Antibody replacements against a molybdopterin synthase sulfur carrier subunit

The target is the molybdopterin synthase sulfur carrier subunit from Bacteroidota: MEINLLAFGQITEITGKSAWKMVEIKDSNELIKNLEEQFPALVKMKYSIAVNKKVIQENTIINERDTIALLPPFSGG

The starting antibody Fv, numbered sequentially along each chain, is: VH: EVQLQQSGPELVKPGASVKMSCKASGYDFTSRFMHWVKQKPGQGLEWIGYINPKSGETKYNEKFKGKATLTSDKSSSTAYMELSSLTSEDSAVYYCARLVRDGYWGQGTLVTVSA VL: DIVMTQSPATLSVTPGDRVSLSCRASQSIREMLHWYRQKSHESPRLLIKYASTLESGIPSRFSGSGSGSDFTLSINSVEPEDVGVYYCQNLYYVPLTFGSGTKLEIK

In silico complex, binder last:
């Protein structure tokens, strides 16, 4: 199972890339844990997560080919 | 209680390979990355790389590409590091560790490369 | 690679002294820095995470400060058990480099 990641704003400074893929992620809680292990600087950064263009507020199931966006805290609506 | 139990010391000859283990307990082995760190006798700490036990994905310090190979086995909650083409520069203590958000370290594996 | 520079290399002190150990990163790493102490023949032990957060179980005489590229570990009143080598570590970009260490000795 493969998903697509997009990073925006200052988050790209941390990730070193604006787009990449991840595998074997079943939900947003697991996504966050994995991202913060891979990019430790995210632990101390505020950001929002959007799944298929919808900003999530709670643990959300992630499906194959979903697009996940990492958004800085003041991104426009 | 989180514990990282490493395999015992190795005395090996130049040109050989060695594979050491790090058995994790007290947490979900696949929930955290496993890092490896080298420390030559009387010297500082050098980050080797990590493995994501869930996916098998690795990242290496460029200095250790071709020298170190990181693998893991989910069923035994064990991470492995293999060192190839050993020279005296590889004589060191090697640690496995969890490094992000907290700091749990194994006790270290001493590798001595001697003719 | 981010180079972590620690000073002094060795610090000889008397129990009860207040000491400060310096760590400088070759570029900004924000607050993404851990401090460890390694006692003789032991594994490193995490003292301070993210520049200033005291790790659970570490005595309150230890504190950390700084952000960006300049960081300080302080020991309010050194105790004999604090002998060891202190390392800072970059957590901002891989490779997650360590400083060369500051050896703390008791006179």
């Amino acid at each position: 199972m493969e998903i697509n990641l997009l990073a925006f704003g200052q988050i790209t400074e941390i990730t070193g890339k604006s787009a990449w893929k991840m595998v074997e992620i079943k939900d947003s809680n697991e996504l966050i844990k994995n991202l913060e292990e891979q990019f430790p600087a995210l632990v101390k950064m505020k950001y929002s997560i959007a799944v298929n263009k919808k900003v999530i507020q709670e643990n959300t199931i992630i499906n194959e080919r979903d697009t996940i966006a990492l958004l800085p805290p003041f991104s426009g609506g | 209680e989180v514990q990282l139990q490493q395999s015992g010391p190795e005395l090996v000859k130049p040109g050989a390979s060695v594979k050491m283990s790090c058995k994790a307990s007290g947490y979900d082995f696949t929930s955290r990355f496993m890092h490896w760190v080298k420390q030559k006798p009387g010297q500082g700490l050098e980050w080797i790389g990590y493995i994501n036990p869930k996916s098998g994905e690795t990242k290496y310090n460029e200095k250790f590409k071709g020298k170190a190979t990181l693998t893991s086995d989910k069923s035994s909650s064990t991470a492995y590091m293999e060192l190839s083409s050993l020279t005296s520069e590889d004589s060191a203590v090697y640690y496995c560790a969890r490094l992000v958000r907290d700091g749990y370290w194994g006790q270290g594996t001493l590798v001595t490369v001697s003719a | 690679d981010i180079v972590m520079t620690q000073s002094p290399a060795t610090l000889s002190v008397t129990p009860g002294d207040r000491v400060s150990l310096s760590c400088r990163a070759s570029q900004s790493i924000r607050e993404m820095l851990h401090w460890y102490r390694q006692k003789s023949h032991e594994s490193p032990r995490l003292l301070i995470k993210y520049a200033s957060t005291l790790e659970s179980g570490i005595p309150s005489r230890f504190s950390g400060s700084g952000s960006g590229s300049d960081f300080t570990l302080s020991i309010n009143s050194v105790e004999p058990e604090d002998v060891g080598v202190y390392y800072c570590q970059n957590l901002y970009y891989v490779p997650l480099t360590f400083g060369s260490g500051t050896k703390l000795e008791i006179k």

All structures, and all verdicts on whether binding rises, falls or holds, are computed rather than measured.

What do VH R101I and VL Y93F do to the starting baseline? Together they are predicted to impair binding, and both are dropped. In CDR-H3, isoleucine touches target E37 but gives up arginine's salt bridge to E36 and contact with V43. In CDR-L3, phenylalanine rests on target I14, lacking the hydroxyl to keep tyrosine's hydrogen bond to the E13 backbone. Either polar loss could matter.

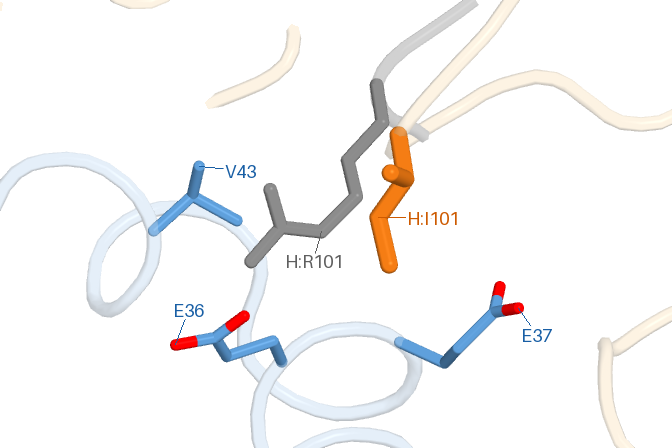
VH R101I near target E36, E37 and V43, with the old side chain gray, the new one orange and target residues blue. The close-ups each come from a single predicted structure, whose polar contacts are dashed; the text counts only contacts that most of the models share.

How does VL L96Y fare? It is predicted to improve binding and becomes the baseline. Leucine at this CDR-L3 position has no lasting contact, whereas tyrosine reaches target P40. Aromatic rings pack well against proline, which probably explains the gain.

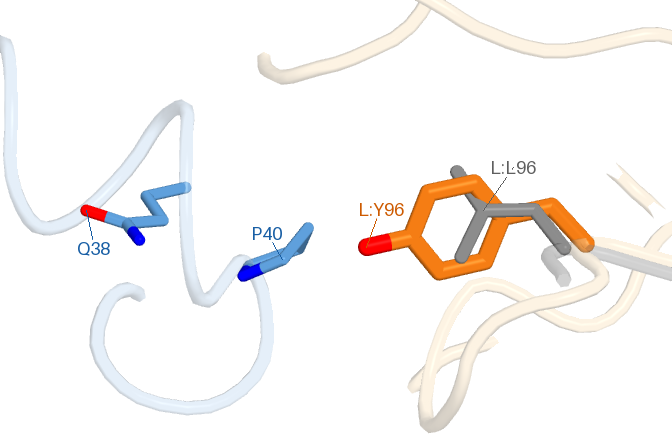
VL L96Y near target Q38 and P40.

What follows from VL Y93N? Predicted binding is essentially unchanged, so the baseline stays. Here tyrosine only grazes target E13 and asparagine makes no lasting contact, suggesting there is little to lose.

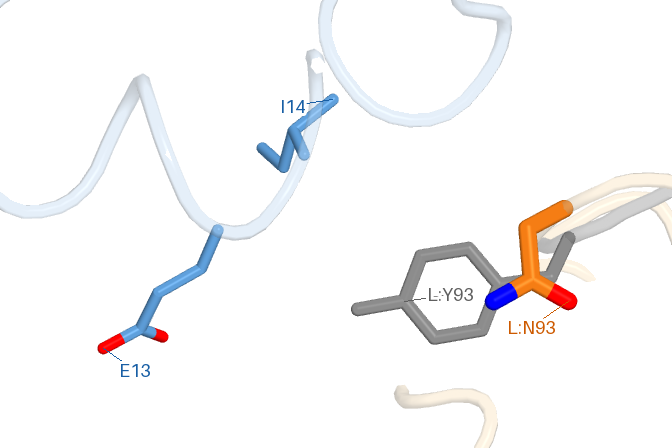
VL Y93N near target E13 and I14.

What about VL Y96G? This mutant is predicted to impair binding and is discarded. Glycine has no side chain to lay against target P40. With the leucine comparison, this suggests that reaching the proline matters.

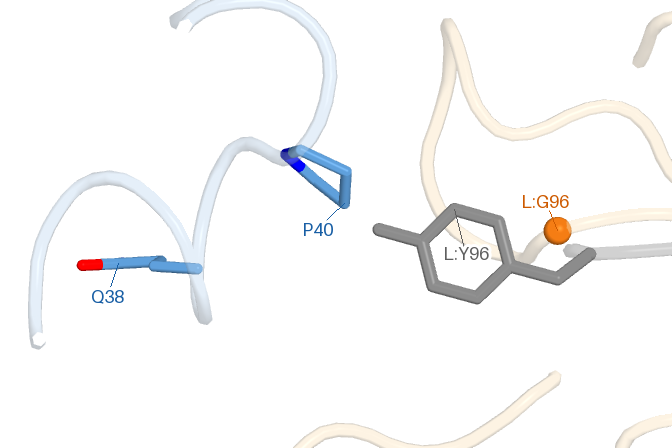
VL Y96G near target Q38 and P40.

What happens with VH K54W? A large impairment of binding is predicted, so lysine stays. From CDR-H2, it forms a salt bridge with target E30, hydrogen-bonds to the E24 backbone and lies against E24, I25 and E30. Tryptophan retains only packing on E24. This acidic patch appears to favor a flexible positive side chain over a bulky neutral one.

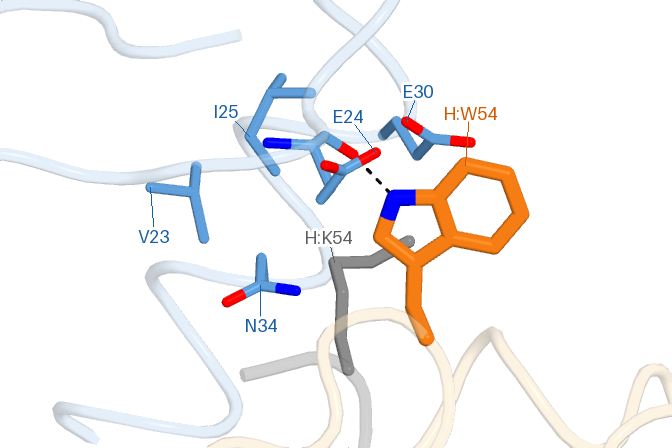
VH K54W near target E24, I25 and E30.

How do VL T53E and VL L91M perform? The pair is predicted to improve binding, and both enter the baseline. Glutamate in CDR-L2 forms a salt bridge with target K44, where threonine had no steady partner. Methionine in CDR-L3 settles against target P40, which leucine only brushed. Either could contribute.

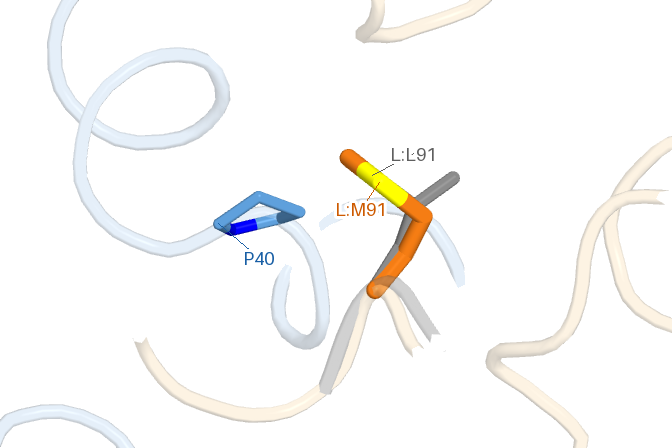
VL L91M near target P40.

What comes of VH F33L, Y50F and N52R with VL Y93G? The combination is predicted to impair binding and is set aside. VH L33 preserves the contacts with target E37 and Q38, and VH F50 packs against Q38. VH R52 adds a salt bridge to target E30 and hydrogen bonds to the V23 and E24 backbone, while VL Y96 gains one to the Q38 backbone. However, VL G93 lacks the bond tyrosine makes to the target E13 backbone in this baseline, and VH R101 leaves target V43. With so many gains, the contacts do not readily explain the result.

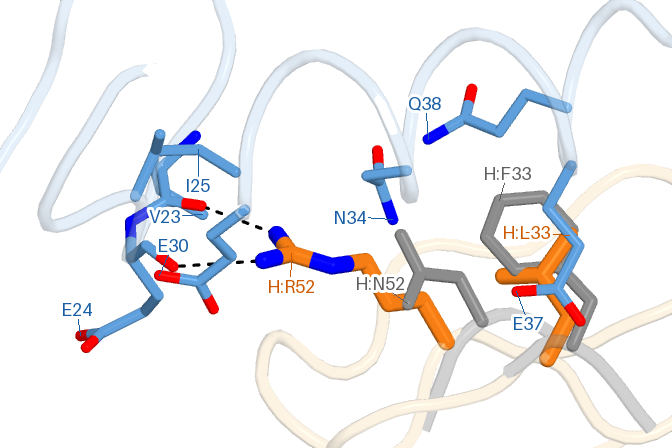
VH F33L and N52R near target V23, E24, E30, E37 and Q38.

And VH F33K and V100Y with VL Y50W and M91F? They are predicted to impair binding severely, and none is kept. The original side chains cover target E37, Q38, P40, V43 and K44, but the mutant cannot be placed reliably on the target. Larger rings may crowd this surface, or lysine may poorly replace phenylalanine's packing.

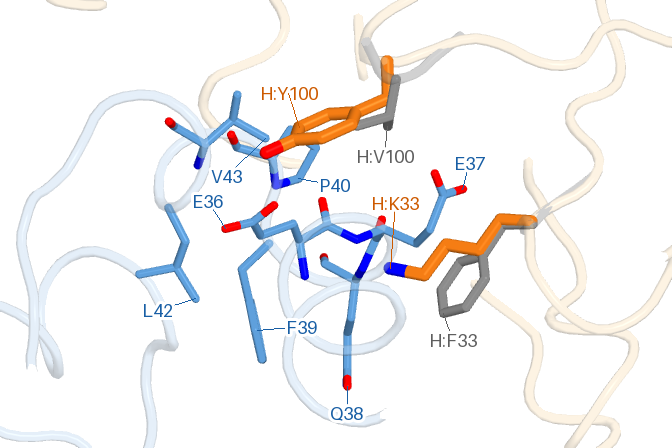
VH V100Y and F33K near target E37, Q38 and P40, with the mutant laid onto the baseline's pose.

Where do VH N52E and K54L lead? Impaired binding is predicted, and the baseline stands. Leucine still lies against target E24 and E30 but cannot form the salt bridge, while glutamate merely skims Q38. VL contacts with target E13, P40 and K44 also lapse. As with tryptophan, losing the positive charge is a plausible cause, perhaps compounded by adding an acid near an acidic patch.

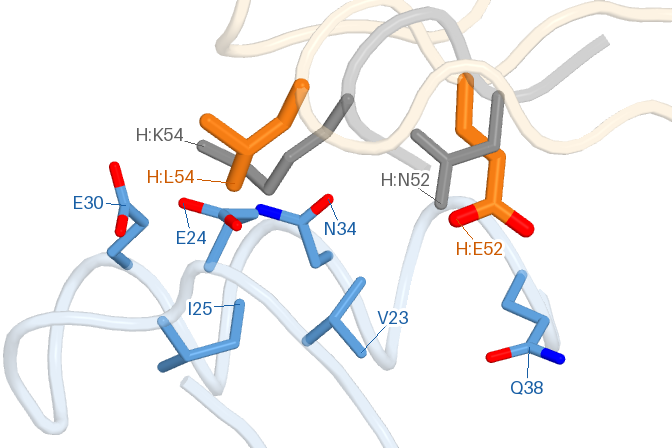
VH K54L and N52E near target E24, E30 and Q38.

What is the effect of VL M91L and V94P? They leave predicted binding about level and are not adopted. This time leucine packs against target P40 as methionine does, and neither residue at VL 94 engages the target. VH F33 gains contact with target N34, while VL Y93 loses its bond to E13. This hints that VL E53 supplied much of the earlier paired gain.

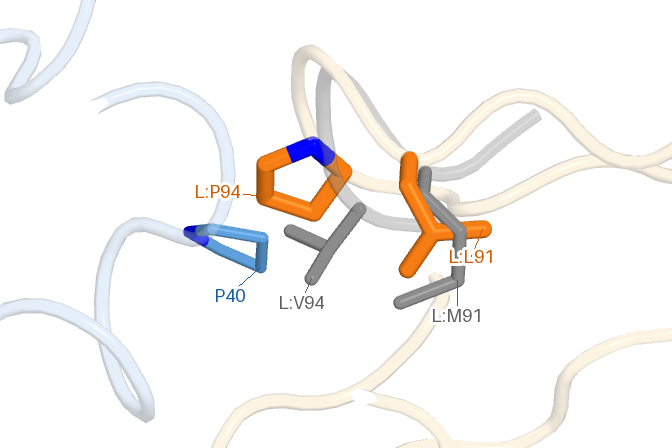
VL M91L and V94P, with target P40.

How does VH S55T compare? Binding is predicted to hold steady, so serine stays. Threonine's extra methyl group turns a glancing CDR-H2 contact with target V23 into packing on V23 and E24, apparently too little to matter alone.

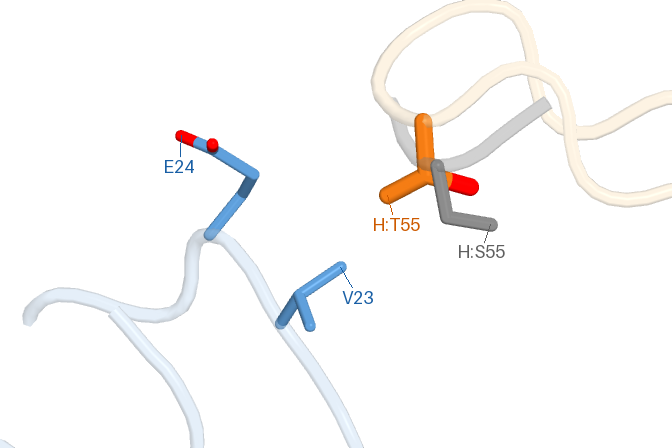
VH S55T near target V23 and E24.

What does VH M34I do? The prediction shows no real change in binding, and the baseline is retained. Neither side chain at this CDR-H1 position makes steady contact with the target.

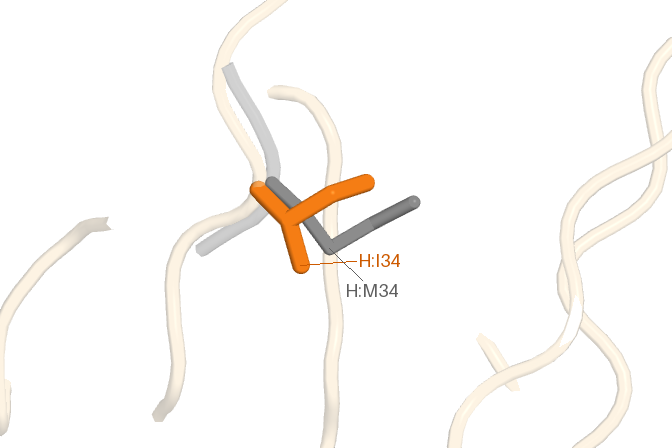
VH M34I, with no target residue close enough to draw.

What if VH M34I and S55T join VL Y93I and V94A? This mutant is predicted to improve binding and becomes the baseline. VH T55 again meets target V23 and E24, while VH I34 and VL A94 make no lasting contact. VL I93 trades the hydrogen bond to target E13 for light contact with E13 and I14. Each VH replacement was neutral alone, so the VL pair or the combination may be responsible, though the contacts do not show how.

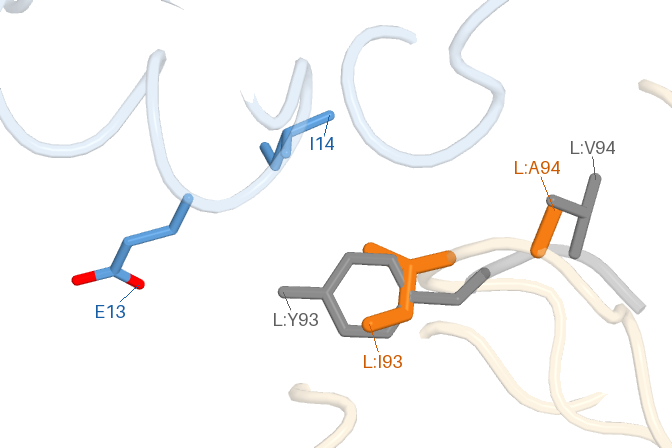
VL Y93I and V94A near target E13 and I14.

How do VH T55D and R101L fare with VL Y92L and Y96K? They are predicted to impair binding sharply and are discarded. No dependable bound arrangement emerges. The mutant removes the arginine bridging to target E36 and E37, the tyrosine bonding to E13 and covering I14 and A41, and the ring on P40. It also puts aspartate beside target E24, where like charges may repel. The causes cannot be separated.

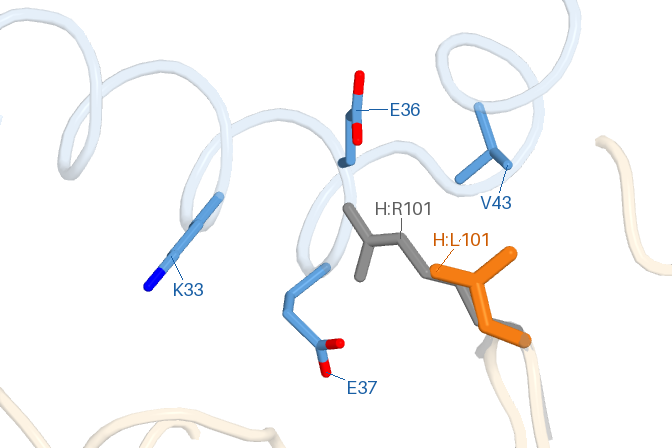
VH R101L near target E36, E37 and V43, with the mutant laid onto the baseline's pose.

What about VH R32N and R101M with VL M32L and Y50Q? This set is predicted to impair binding, leaving the baseline in place. VH N32 hydrogen-bonds to target E37 and VH M101 still touches V43, but both arginines' salt bridges disappear. VL L32 keeps target A41 while losing P40 and K44, and VL Q50 keeps K44 while losing V43. Lost charge pairing and thinner packing are both plausible causes.

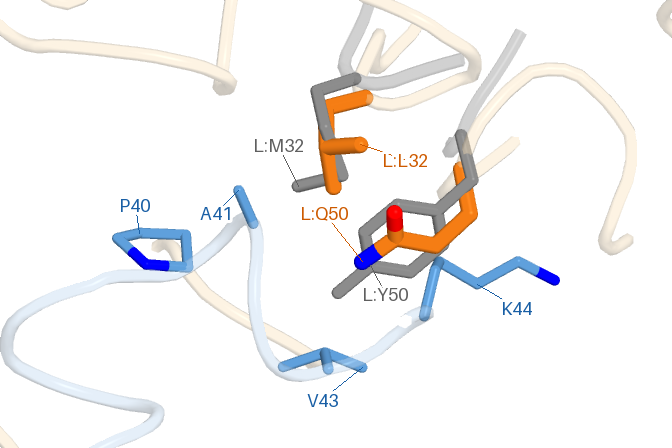
VL M32L and Y50Q near target P40, A41, V43 and K44.

What results from VH Y50R, T55K and R101K with VL R30G? Predicted binding is impaired, so none carries forward. VH K101 keeps the salt bridge to target E36 but not E37, suggesting that arginine's broader charged group suits this spot. VH K55 loses target E24, and VH R50, like tyrosine, only grazes Q38. VL G30 sheds faint contacts with target Q10, E13 and M45, while VL E31 gains a salt bridge to K44. No single replacement can be blamed.

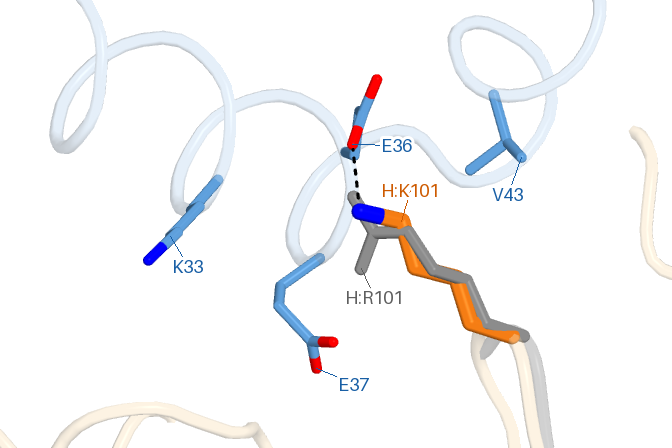
VH R101K near target E36, E37 and V43.

What happens with VL M32S? It is predicted to roughly preserve binding and is not adopted. Methionine in CDR-L1 covers target P40, A41 and K44, whereas serine just brushes A41. Neighbors may compensate: VL Y50 hydrogen-bonds to the target P40 backbone, VL R30 meets M45 and VL I93 packs against I14.

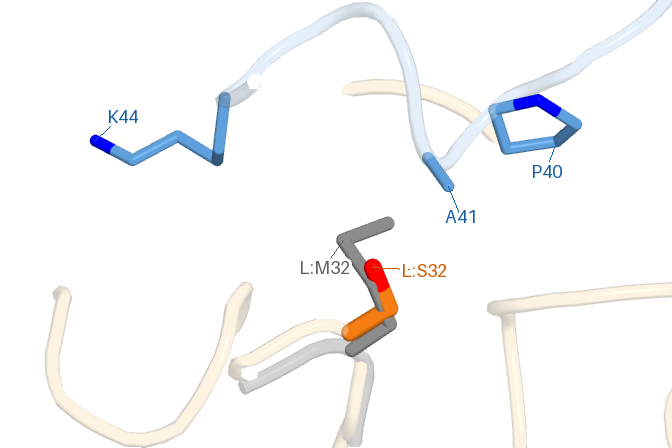
VL M32S near target P40, A41 and K44.

And VH P53L and T55S with VL R30G and M91L? The mutant is predicted to impair binding and is dropped. VH S55 and VL L91 loosen contacts with target V23 and P40, respectively. With VL R30 gone, VL E31 again forms a salt bridge to target K44. Neither residue at VH 53 engages the target, but VH K54 loses its bond to the E24 backbone, perhaps because removing proline relaxes the loop.

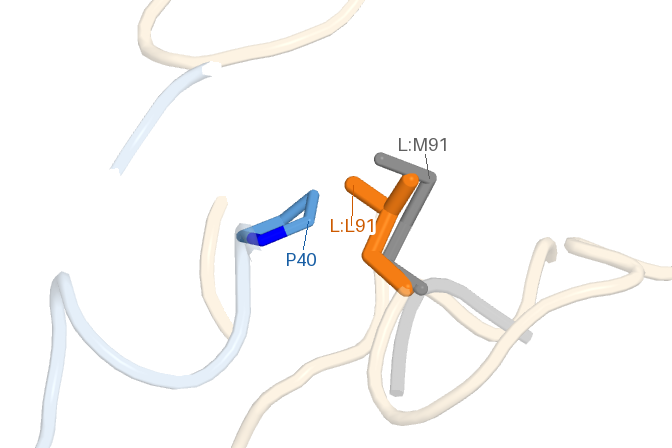
VL M91L near target P40.

The best design carries VH M34I and S55T with VL T53E, L91M, Y93I, V94A and L96Y. It has a confidently modelled interface and is predicted to bind far better than the start: VH: EVQLQQSGPELVKPGASVKMSCKASGYDFTSRFIHWVKQKPGQGLEWIGYINPKTGETKYNEKFKGKATLTSDKSSSTAYMELSSLTSEDSAVYYCARLVRDGYWGQGTLVTVSA VL: DIVMTQSPATLSVTPGDRVSLSCRASQSIREMLHWYRQKSHESPRLLIKYASELESGIPSRFSGSGSGSDFTLSINSVEPEDVGVYYCQNMYIAPYTFGSGTKLEIK

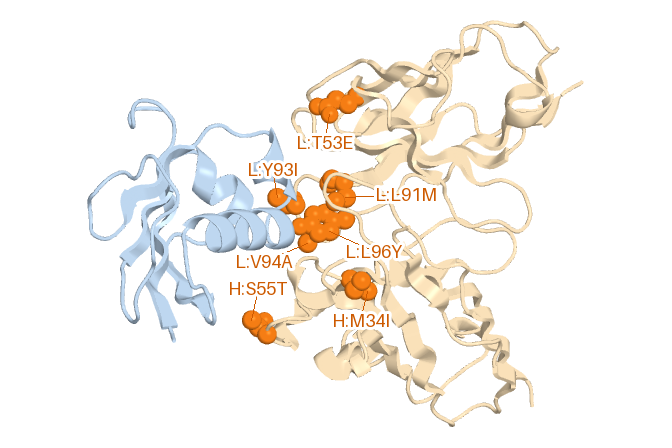
The final complex, target pale blue and antibody pale orange, with side chains that differ from the start as orange spheres.

For this target, the predictions favor matched charges around a packed center. Lysine at VH 54 pairs with target E30, arginines at VH 32 and 101 meet E37 and E36, and glutamate at VL 53 faces K44. Target P40 favors tyrosine at VL 96, supported by VH V100 and methionine or leucine at VL 91. Aromatic side chains at VH 33, VL 50 and VL 92 cover the surrounding target helices, although their individual worth is untested. VL 32 and 93 tolerate smaller side chains. The predictions argue against neutralizing VH 54 or stripping the ring from VL 96 and, less directly, against replacing VH R101 or enlarging several central residues at once.